# Antibody variants against a fish pyrin domain-containing protein

The target was a pyrin domain-containing protein from the fish group Percomorphaceae, and the sequence used may represent a single domain.

Target sequence: MTSACTITEAIADILEDLSEQNFEKFRHLLLDRRTNPRIKRGRVEGKNFLGVTEVMVSTFTEDGALTVTEELLRKIGLNAEANHLGKMCFELKYWT

Starting antibody Fv: VH: QVQLQQWGAGLLKPSETLSLTCAVYGGSFGPSEFSWIRQPPGKGLEWIGEIFDAGGTLYNPSLKSRVTMSVDTSKNQFSLKVSSVTAADTAVYFCARPSGDYPGKDVWGKGTTVTVSS VL: QSVLTQPPSASGTPGQRVSISCSGSSSNIGRYYVWWYQQLPGTAPKLLIFANNKRPSGVPDRFSGSKSGTSASLAISGLRSEDEADYYCAADERSSLSDVFGTGTKVTVL

Modelled complex:
């Protein structure tokens, strides 16, 4: 049950309503990832949820950005948000 | 094609735990979301929560402290538990899932009537 | 707060058009797709409309859905006696990460 038309839109929808504190944790953890491809600090510094979403999708592809977003949300302790993102993308991927 | 059959104890005393099971027939168990919805007598539908075949959950916040959902992929089943029941938990309980044809709950169980006695 | 409000009842005579409103907020209908369910007496709900205005196979085209802003509407044209049922809208709620059903509307065919 979602109006998001793409994985990119679903990611942006979830990140939009994170608290300022949780969004900063998300950005920090995104930069701290040890696996390639890695994101340079200058690409996400000072960006809002739309900009961070665009950087993740261009870096990881849509499917990769989904996986990364779910992982980082869980690391912050936002498991319900990760599950809701999974729900939106599951419905987009398997029934459209 | 895909169908749901549900069962569980229908008469409970206050403080007991409600336990319901829903089995998937005539189609693949997953990937899917699985939902529980209840309807008190003469009243509207209330979403209880949902669980994915991989185990992720979303719960109605007013019920979250008392609700547990689980899946058993080896049996093609998913389950609901509601602890510490009261008369307010008296309702018909439905399980539901998408068929795979549409993004929505287009496959429903027939309902299990649960009565919590006084 | 997270409530989708519907009129408790609506009625019409056979052949008429009946509309059911569903009023929400920016955190649910204003943000997410709307679903409609029909519940005939003594039965489980049936998916009637998905994604605001689309019909599953087998749902007659006299049922139509629409959405504007934070509100949605279900219309039944050519009302028939078998349409006498309860109707529920539903949407996701962002603030609680949950689904929300509407309060329900009993449609009576006079």
């Amino acid at each position: 049950m979602t109006s998001a038309c793409t994985i990119t839109e679903a990611i942006a929808d979830i990140l939009e309503d994170l608290s300022e504190q949780n969004f900063e944790k998300f950005r920090h953890l995104l930069l701290d990832r040890r696996t390639n491809p890695r994101i340079k600090r200058g690409r996400v510094e000072g960006k809002n949820f739309l900009g961070v979403t665009e950087v993740m999708v261009s870096t990881f592809t849509e499917d990769g950005a989904l996986t990364v977003t779910e992982e980082l949300l869980r690391k912050i302790g936002l498991n319900a948000e990760a599950n809701h993102l999974g729900k939106m993308c599951f419905e987009l991927k398997y029934w459209t | 094609q895909v169908q749901l059959q549900q069962w569980g104890a229908g008469l409970l005393k206050p403080s007991e735990t409600l336990s319901l099971t829903c089995a998937v027939y005539g189609g693949s168990f997953g990937p899917s979301e699985f939902s529980w919805i209840r309807q008190p007598p003469g009243k509207g539908l209330e979403w209880i929560g949902e669980i994915f075949d991989a185990g992720g959950t979303l719960y109605n916040p007013s019920l979250k402290s008392r609700v547990t959902m689980s899946v058993d992929t080896s049996k093609n089943q998913f389950s609901l538990k509601v602890s510490s029941v009261t008369a307010a938990d008296t309702a018909v309980y439905f399980c539901a899932r998408p068929s795979g044809d549409y993004p929505g709950k287009d496959v429903w169980g027939k309902g299990t009537t649960v009565t919590v006695s006084s | 707060q997270s409530v989708l409000t519907q009129p408790p009842s609506a009625s019409g005579t056979p052949g008429q058009r009946v509309s059911i409103s569903c009023s929400g907020s920016s955190s649910n209908i204003g943000r997410y797709y709307v679903w409609w369910y029909q519940q005939l007496p003594g039965t489980a709900p049936k998916l009637l409309i998905f994604a605001n205005n689309k019909r599953p196979s087998g749902v007659p085209d006299r049922f139509s859905g629409s959405k504007s802003g934070t509100s949605a509407s279900l219309a039944i044209s050519g009302l028939r006696s078998e349409d006498e049922a309860d109707y529920y809208c539903a949407a996701d709620e962002r603030s609680s990460l949950s689904d929300v059903f509407g309060t329900g509307t009993k449609v009576t065919v006079l």

The site comprised an acidic helical patch (Asp13, Glu16 and Asp17), a helical stretch from Ala80 to Tyr94, and loop residues at the N-terminus and Trp95. In the starting design, the light chain faced the acidic patch and N-terminus, while both chains gathered around target His84 and Lys87.

Antibody residues are marked heavy or light and numbered sequentially along each chain. All structures and effects reported here were computed by a predictive model, not measured. Each design was made from, and compared with, the current lead, initially the starting Fv.

## Light CDR1 and the heavy-chain loops

For the design combining heavy Asp101 to Val with light Tyr32 to Asn, the predicted strength of binding stayed about the same. Heavy Asp101 had made no stable contact, and valine only grazed target Tyr94. Light Asn32 lost the tyrosine's hydrogen bond and packing with target Asp13, but light Arg94 formed a salt bridge to that residue, perhaps in compensation. Neither change was kept.

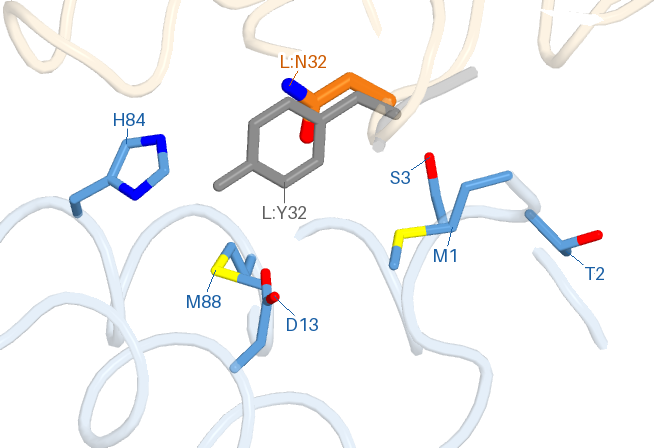
Light Tyr32 to Asn near target Ser3, Asp13 and His84, with the old side chain in gray, the new one in orange and target residues in blue. The close-ups each come from a single predicted structure, whose polar contacts are dashed; the description keeps to bonds found in a majority of the models.

Per the model, heavy Glu33 to Arg with heavy Thr57 to Val probably boosted affinity for the target. Heavy Glu33 had sat near the like charge of target Glu91. Arginine formed a salt bridge with it and packed against target Lys87 and Phe90, although this put two positive charges close together. Heavy position 57 kept its backbone hydrogen bond to target Asn83. Relief of the acidic repulsion was a plausible cause, but the changes were not separated. This design became the current lead.

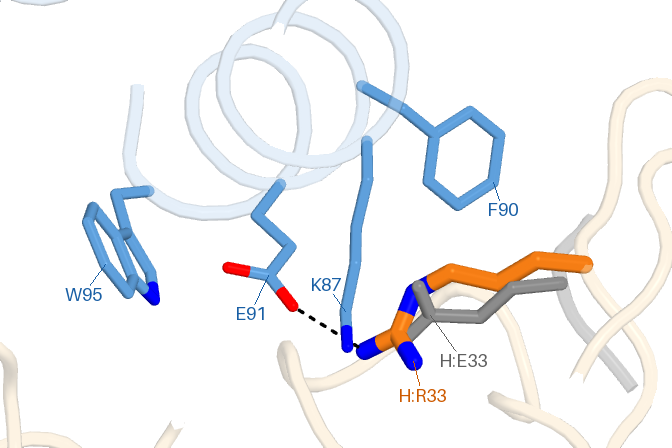
Heavy Glu33 to Arg, with target Lys87, Phe90 and Glu91.

The design with heavy Gly56 to Arg and heavy Val57 to Ile was predicted to underperform the current lead. Heavy Arg56 rested against target Asn83, which glycine had only brushed, but approached the like charge of target Arg74. Heavy Ile57 preserved the backbone hydrogen bond, and heavy Leu58 replaced heavy Phe52 against target Lys87. Repulsion may have outweighed the added packing, though either change could have contributed.

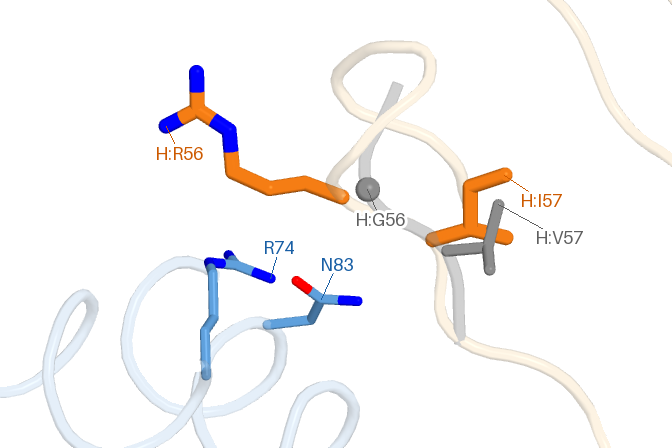
Heavy Gly56 to Arg and Val57 to Ile, with target Arg74 and Asn83.

## Light CDR1, the light framework and heavy CDR2

Light Arg31 to Leu gave a far worse predicted binder. The arginine had formed salt bridges with target Asp13, Glu16 and Asp17 and a hydrogen bond to the Asp13 backbone. A leucine side chain can supply none of these, which probably explained the loss. The variant could not be placed reliably on the target.

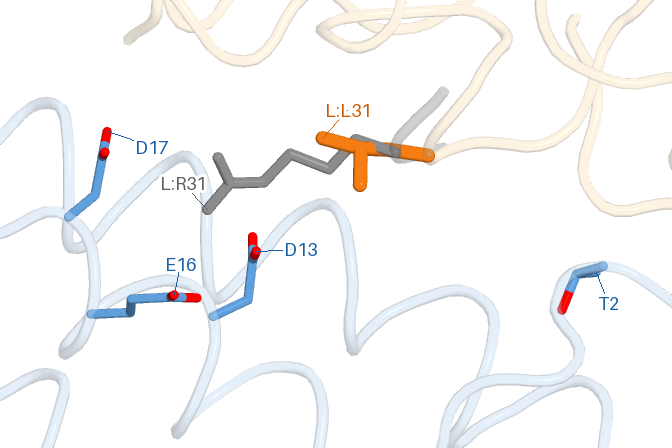
Light Arg31 to Leu, with target Asp13, Glu16 and Asp17.

According to the structural model, light Phe50 to Leu decreased binding to the target. This framework phenylalanine had only skimmed target Trp95, whereas leucine packed against it. Other contacts appeared too, but hydrogen bonds were lost from light Arg31 to the target Asp13 backbone and from light Asp92 to target His84. The new packing may have come at the expense of polar contacts elsewhere.

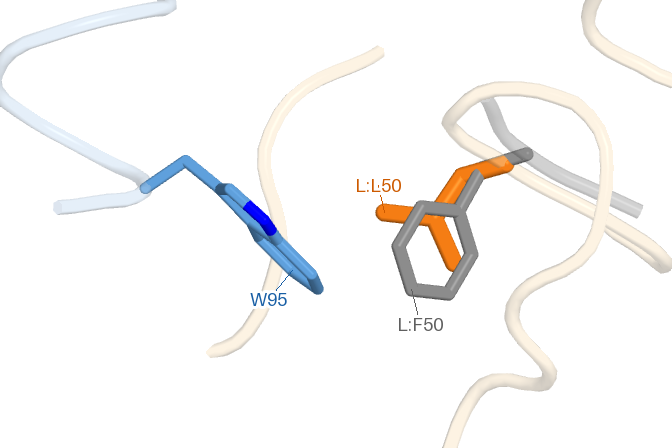
Light Phe50 to Leu, beside target Trp95.

For the light Phe50 to Gln design, the computed strength of binding shrank sharply, and no dependable binding arrangement emerged. The phenylalanine's marginal contact with target Trp95 did not explain so large an effect. Together with the leucine result, it suggested that this position preferred a hydrophobic side chain, particularly an aromatic one.

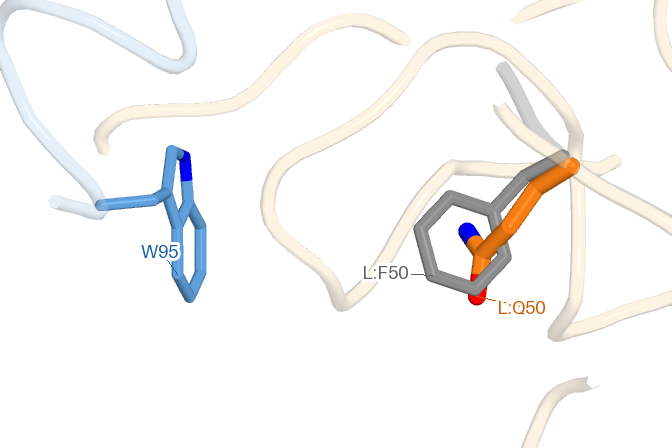
Light Phe50 to Gln, beside target Trp95.

Per the model, heavy Glu50 to Arg with heavy Leu58 to Glu lowered affinity greatly. Heavy Glu50 had formed a salt bridge with target Lys87, and heavy Leu58 had lain against target Ala80, Asn83 and His84. The new complex was too uncertain to interpret. A positive charge facing the lysine and a carboxylate replacing a nonpolar contact could each have been harmful.

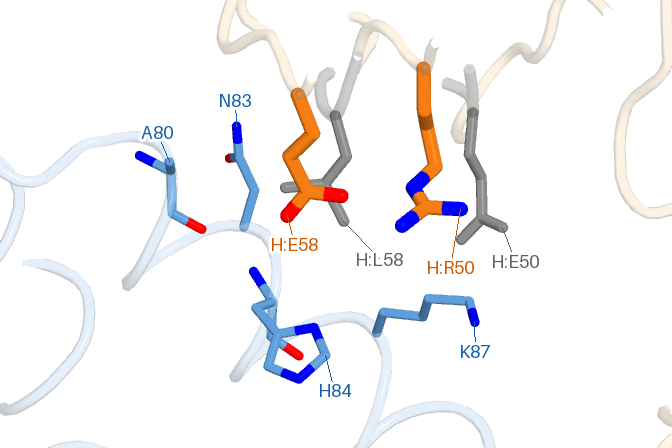
Heavy Glu50 to Arg and Leu58 to Glu, with target Ala80, Asn83, His84 and Lys87.

The design with light Arg31 to Asp was expected to fall far short of the current lead. Its position on the target could not be modelled with confidence. Aspartate presumably both removed the arginine's salt bridges and brought a negative charge toward the target's acidic patch.

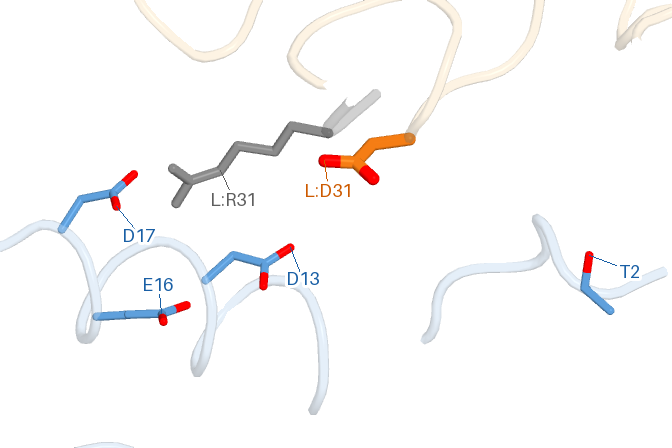
Light Arg31 to Asp, with target Thr2, Asp13, Glu16 and Asp17.

## The helix face around target Lys87 and Glu91

Heavy Arg33 to Ile gave a far better predicted binder. Isoleucine kept the packing against target Lys87 and Phe90 and gave up the salt bridge to target Glu91, while heavy Phe52 gained contact with target Asn83. At this CDR1 position, glutamate had met a like charge in target Glu91, and arginine had met one in target Lys87. A nonpolar side chain probably suited the spot because it could pack without repelling either. This design became the current lead.

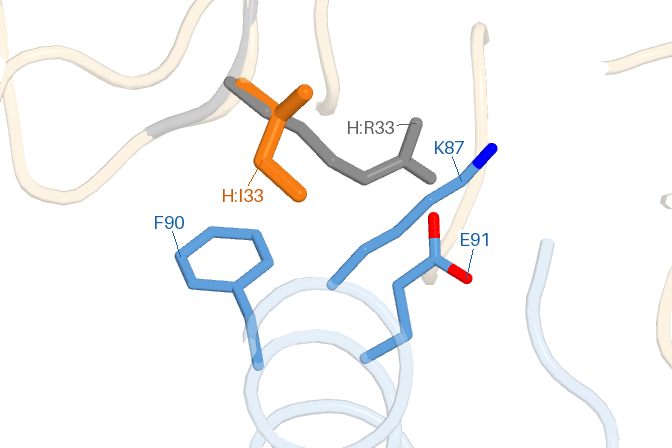
Heavy Arg33 to Ile, with target Lys87, Phe90 and Glu91.

According to the structural model, heavy Gly104 to Arg with light Asp92 to Tyr decreased binding. In heavy CDR3, arginine added a salt bridge to target Glu91 and contact with target Trp95, where glycine had made no lasting contact. In light CDR3, tyrosine lay against target His84 but forfeited the aspartate's hydrogen bond to it and salt bridge to target Lys87. Heavy Pro103 also lost contact with target Glu91. These losses may have outweighed the gains, although neither change was tested alone.

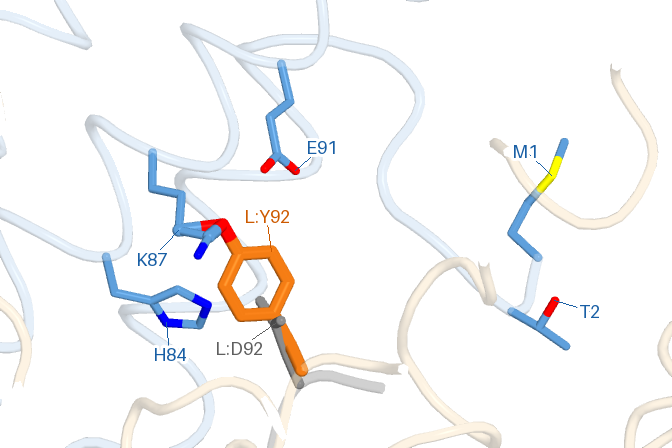
Light Asp92 to Tyr, with target His84, Lys87 and Glu91.

## Light CDR1, heavy CDR3 and the target's termini

For the design combining light Arg31 to Glu with light Tyr33 to Val, the predicted strength of binding shrank. Glutamate replaced the salt bridges to the acidic patch with a like charge near target Asp13. Valine still met target Trp95 but lost the contacts with target Ser3. Between them, light Tyr32 came away from target Asp13 and His84, suggesting a wider disturbance of the loop.

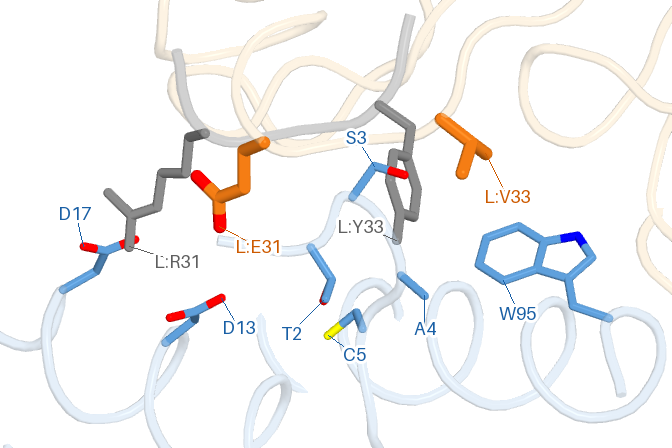
Light Arg31 to Glu and Tyr33 to Val, with target Ser3, Asp13, Asp17 and Trp95.

Per the model, heavy Pro31 to Leu with light Tyr32 to His probably lowered affinity. Heavy position 31 stayed at the fringe, near target Phe90. Light His32 lost the tyrosine's hydrogen bond to target Asp13 and most of its packing, and light Arg94 shifted contacts from target Ile14 and Asp17 toward Asp13. Because the earlier light Asn32 design had tolerated similar losses, the contacts did not fully explain this result.

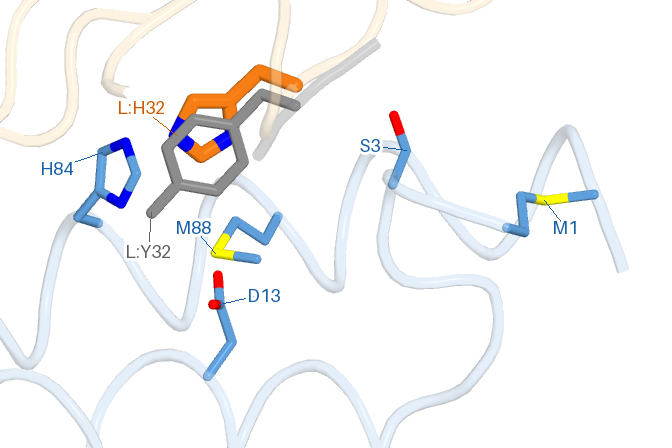
Light Tyr32 to His, with target Ser3, Asp13 and His84.

The design with light Tyr33 to Phe was predicted to roughly match the current lead. The ring still packed against target Ser3 and Trp95, although a backbone hydrogen bond to Ser3 was absent. The hydroxyl appeared to contribute little, and the current lead kept its tyrosine.

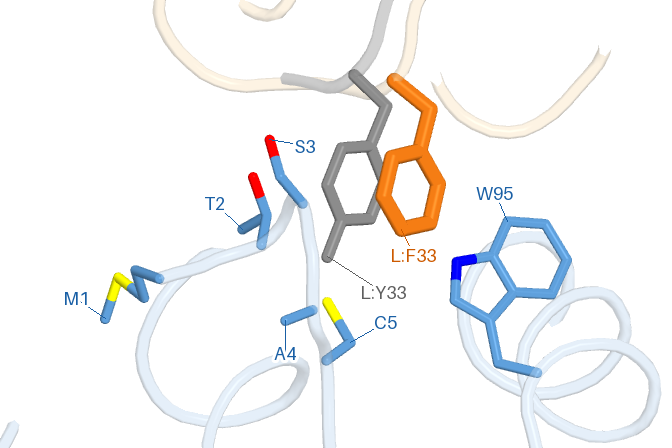
Light Tyr33 to Phe, with target Ser3 and Trp95.

Heavy Gly100 to Ala gave a better predicted binder. Both residues made only glancing contact with target Tyr94, but neighboring heavy Ser99 gained a backbone hydrogen bond to it, while heavy Pro103 lost its packing against target Glu91. Alanine restricts the backbone more than glycine and may have steadied heavy CDR3 in a favorable shape. This design became the current lead.

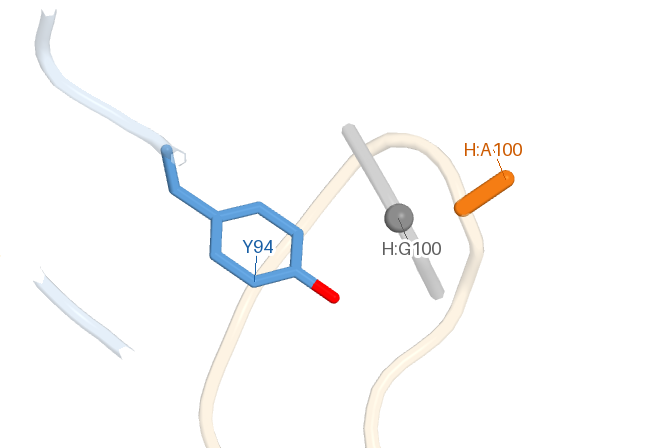
Heavy Gly100 to Ala, beside target Tyr94.

According to the structural model, heavy Pro98 to Leu with light Tyr33 to Phe decreased binding severely. Heavy Pro98 had rested on target Phe90, whereas leucine met target Trp95, and the heavy Ser99 hydrogen bond moved from target Tyr94 to Trp95. Light position 33 shifted from target Ser3 and Trp95 to Met1 and Thr96, and some light CDR1 contacts with target Asp13 disappeared. Since light Phe33 alone had been neutral, a rearrangement of heavy CDR3 on losing the proline was the likelier cause.

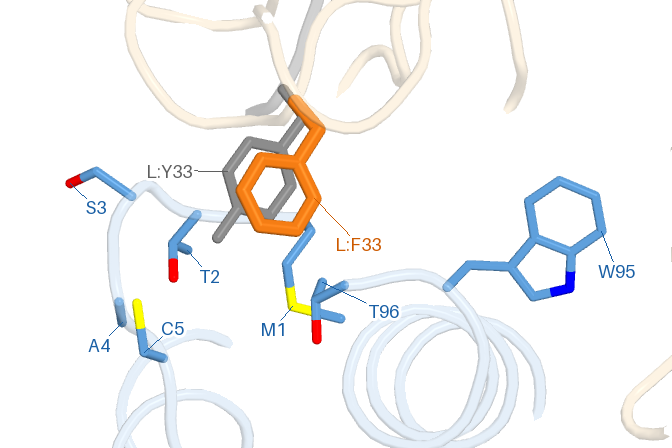
Light Tyr33 to Phe, with target Met1, Ser3, Trp95 and Thr96.

For the light Tyr33 to Met design, the computed strength of binding held roughly steady. Methionine packed against target Ser3 and Trp95 as tyrosine had, and added a backbone hydrogen bond to Ser3. An aromatic ring thus seemed unnecessary here. The change was not carried forward.

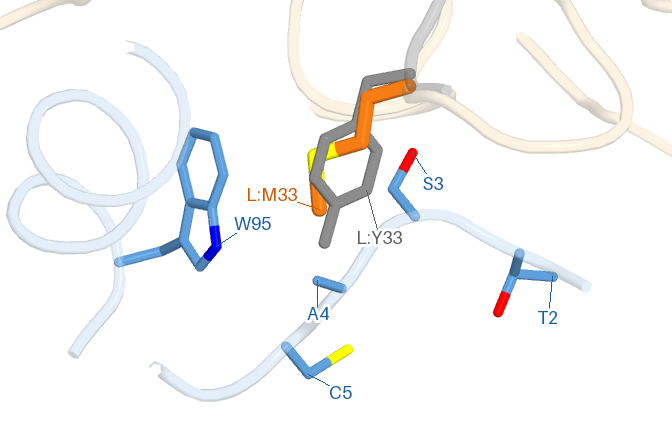
Light Tyr33 to Met, with target Ser3 and Trp95.

Per the model, light Arg31 to Asp, now made alongside the inherited heavy Ile33 and Ala100, probably lowered affinity. The salt bridges to target Asp13 and Asp17 vanished, leaving only a faint contact with target Ser3. Light Tyr32 and Arg94 also lost hydrogen bonds to target Asp13 and Ile14, respectively. The penalty was smaller than before, perhaps because the improved heavy chain helped hold the complex together.

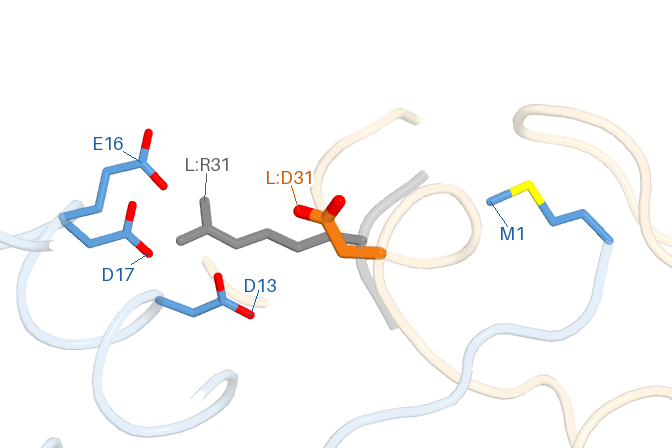
Light Arg31 to Asp, with target Met1, Asp13, Glu16 and Asp17.

The design with light Tyr33 to Phe alone, in the heavy Ala100 background, was expected to perform about as well as the current lead. Phenylalanine retained the packing against target Ser3 and Trp95 and also reached target Thr2, while light Tyr32 lost contact with target Met88. The change was not kept, but it further implicated heavy Leu98 in the decline of the paired design.

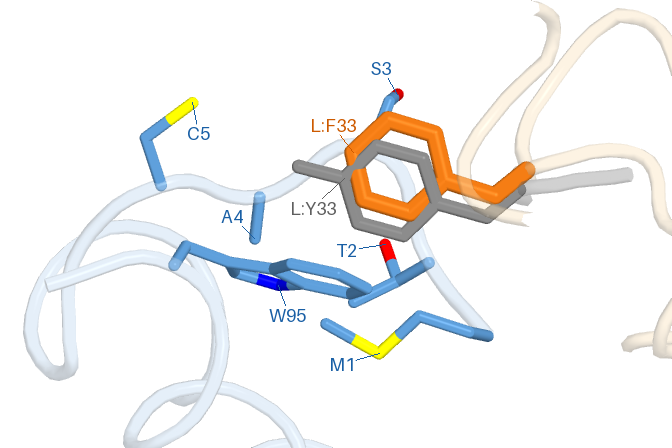
Light Tyr33 to Phe, with target Thr2, Ser3 and Trp95.

## The interface as a whole

The best design differed from the start by heavy Glu33 to Ile, heavy Thr57 to Val and heavy Gly100 to Ala. It was predicted to bind far better than the starting Fv, and its interface was modelled with confidence.

Final sequence: VH: QVQLQQWGAGLLKPSETLSLTCAVYGGSFGPSIFSWIRQPPGKGLEWIGEIFDAGGVLYNPSLKSRVTMSVDTSKNQFSLKVSSVTAADTAVYFCARPSADYPGKDVWGKGTTVTVSS VL: QSVLTQPPSASGTPGQRVSISCSGSSSNIGRYYVWWYQQLPGTAPKLLIFANNKRPSGVPDRFSGSKSGTSASLAISGLRSEDEADYYCAADERSSLSDVFGTGTKVTVL

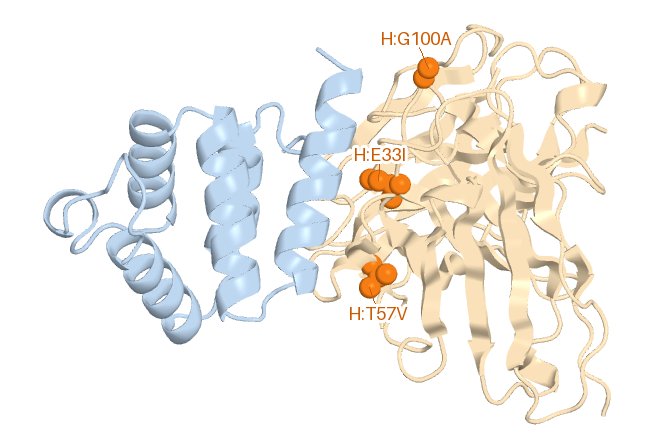
The whole final complex, with the target in pale blue, the antibody in pale orange and the side chains that differ from the start as orange spheres.

The predictions favored a binder that paired charges at the target's acidic patch and Lys87 but stayed nonpolar where opposite target charges lay side by side. This meant arginine at light 31, accompanied by light Arg94, against the acidic patch, and a hydrophobic residue such as isoleucine at heavy 33 against target Lys87 and Phe90. Acidic heavy Glu50 and light Asp92 beside target Lys87, and nonpolar heavy Leu58 on the same helix, also appeared worth keeping, although that evidence came from paired changes.

Near the target's C-terminus, the predictions favored phenylalanine at light 50 and a heavy CDR3 shaped by Pro98 and Ala100, while light 33 accepted tyrosine, phenylalanine or methionine. They argued against leucine or an acid at light 31, either charge at heavy 33, leucine or glutamine at light 50 and, less certainly, a positive charge near target Arg74.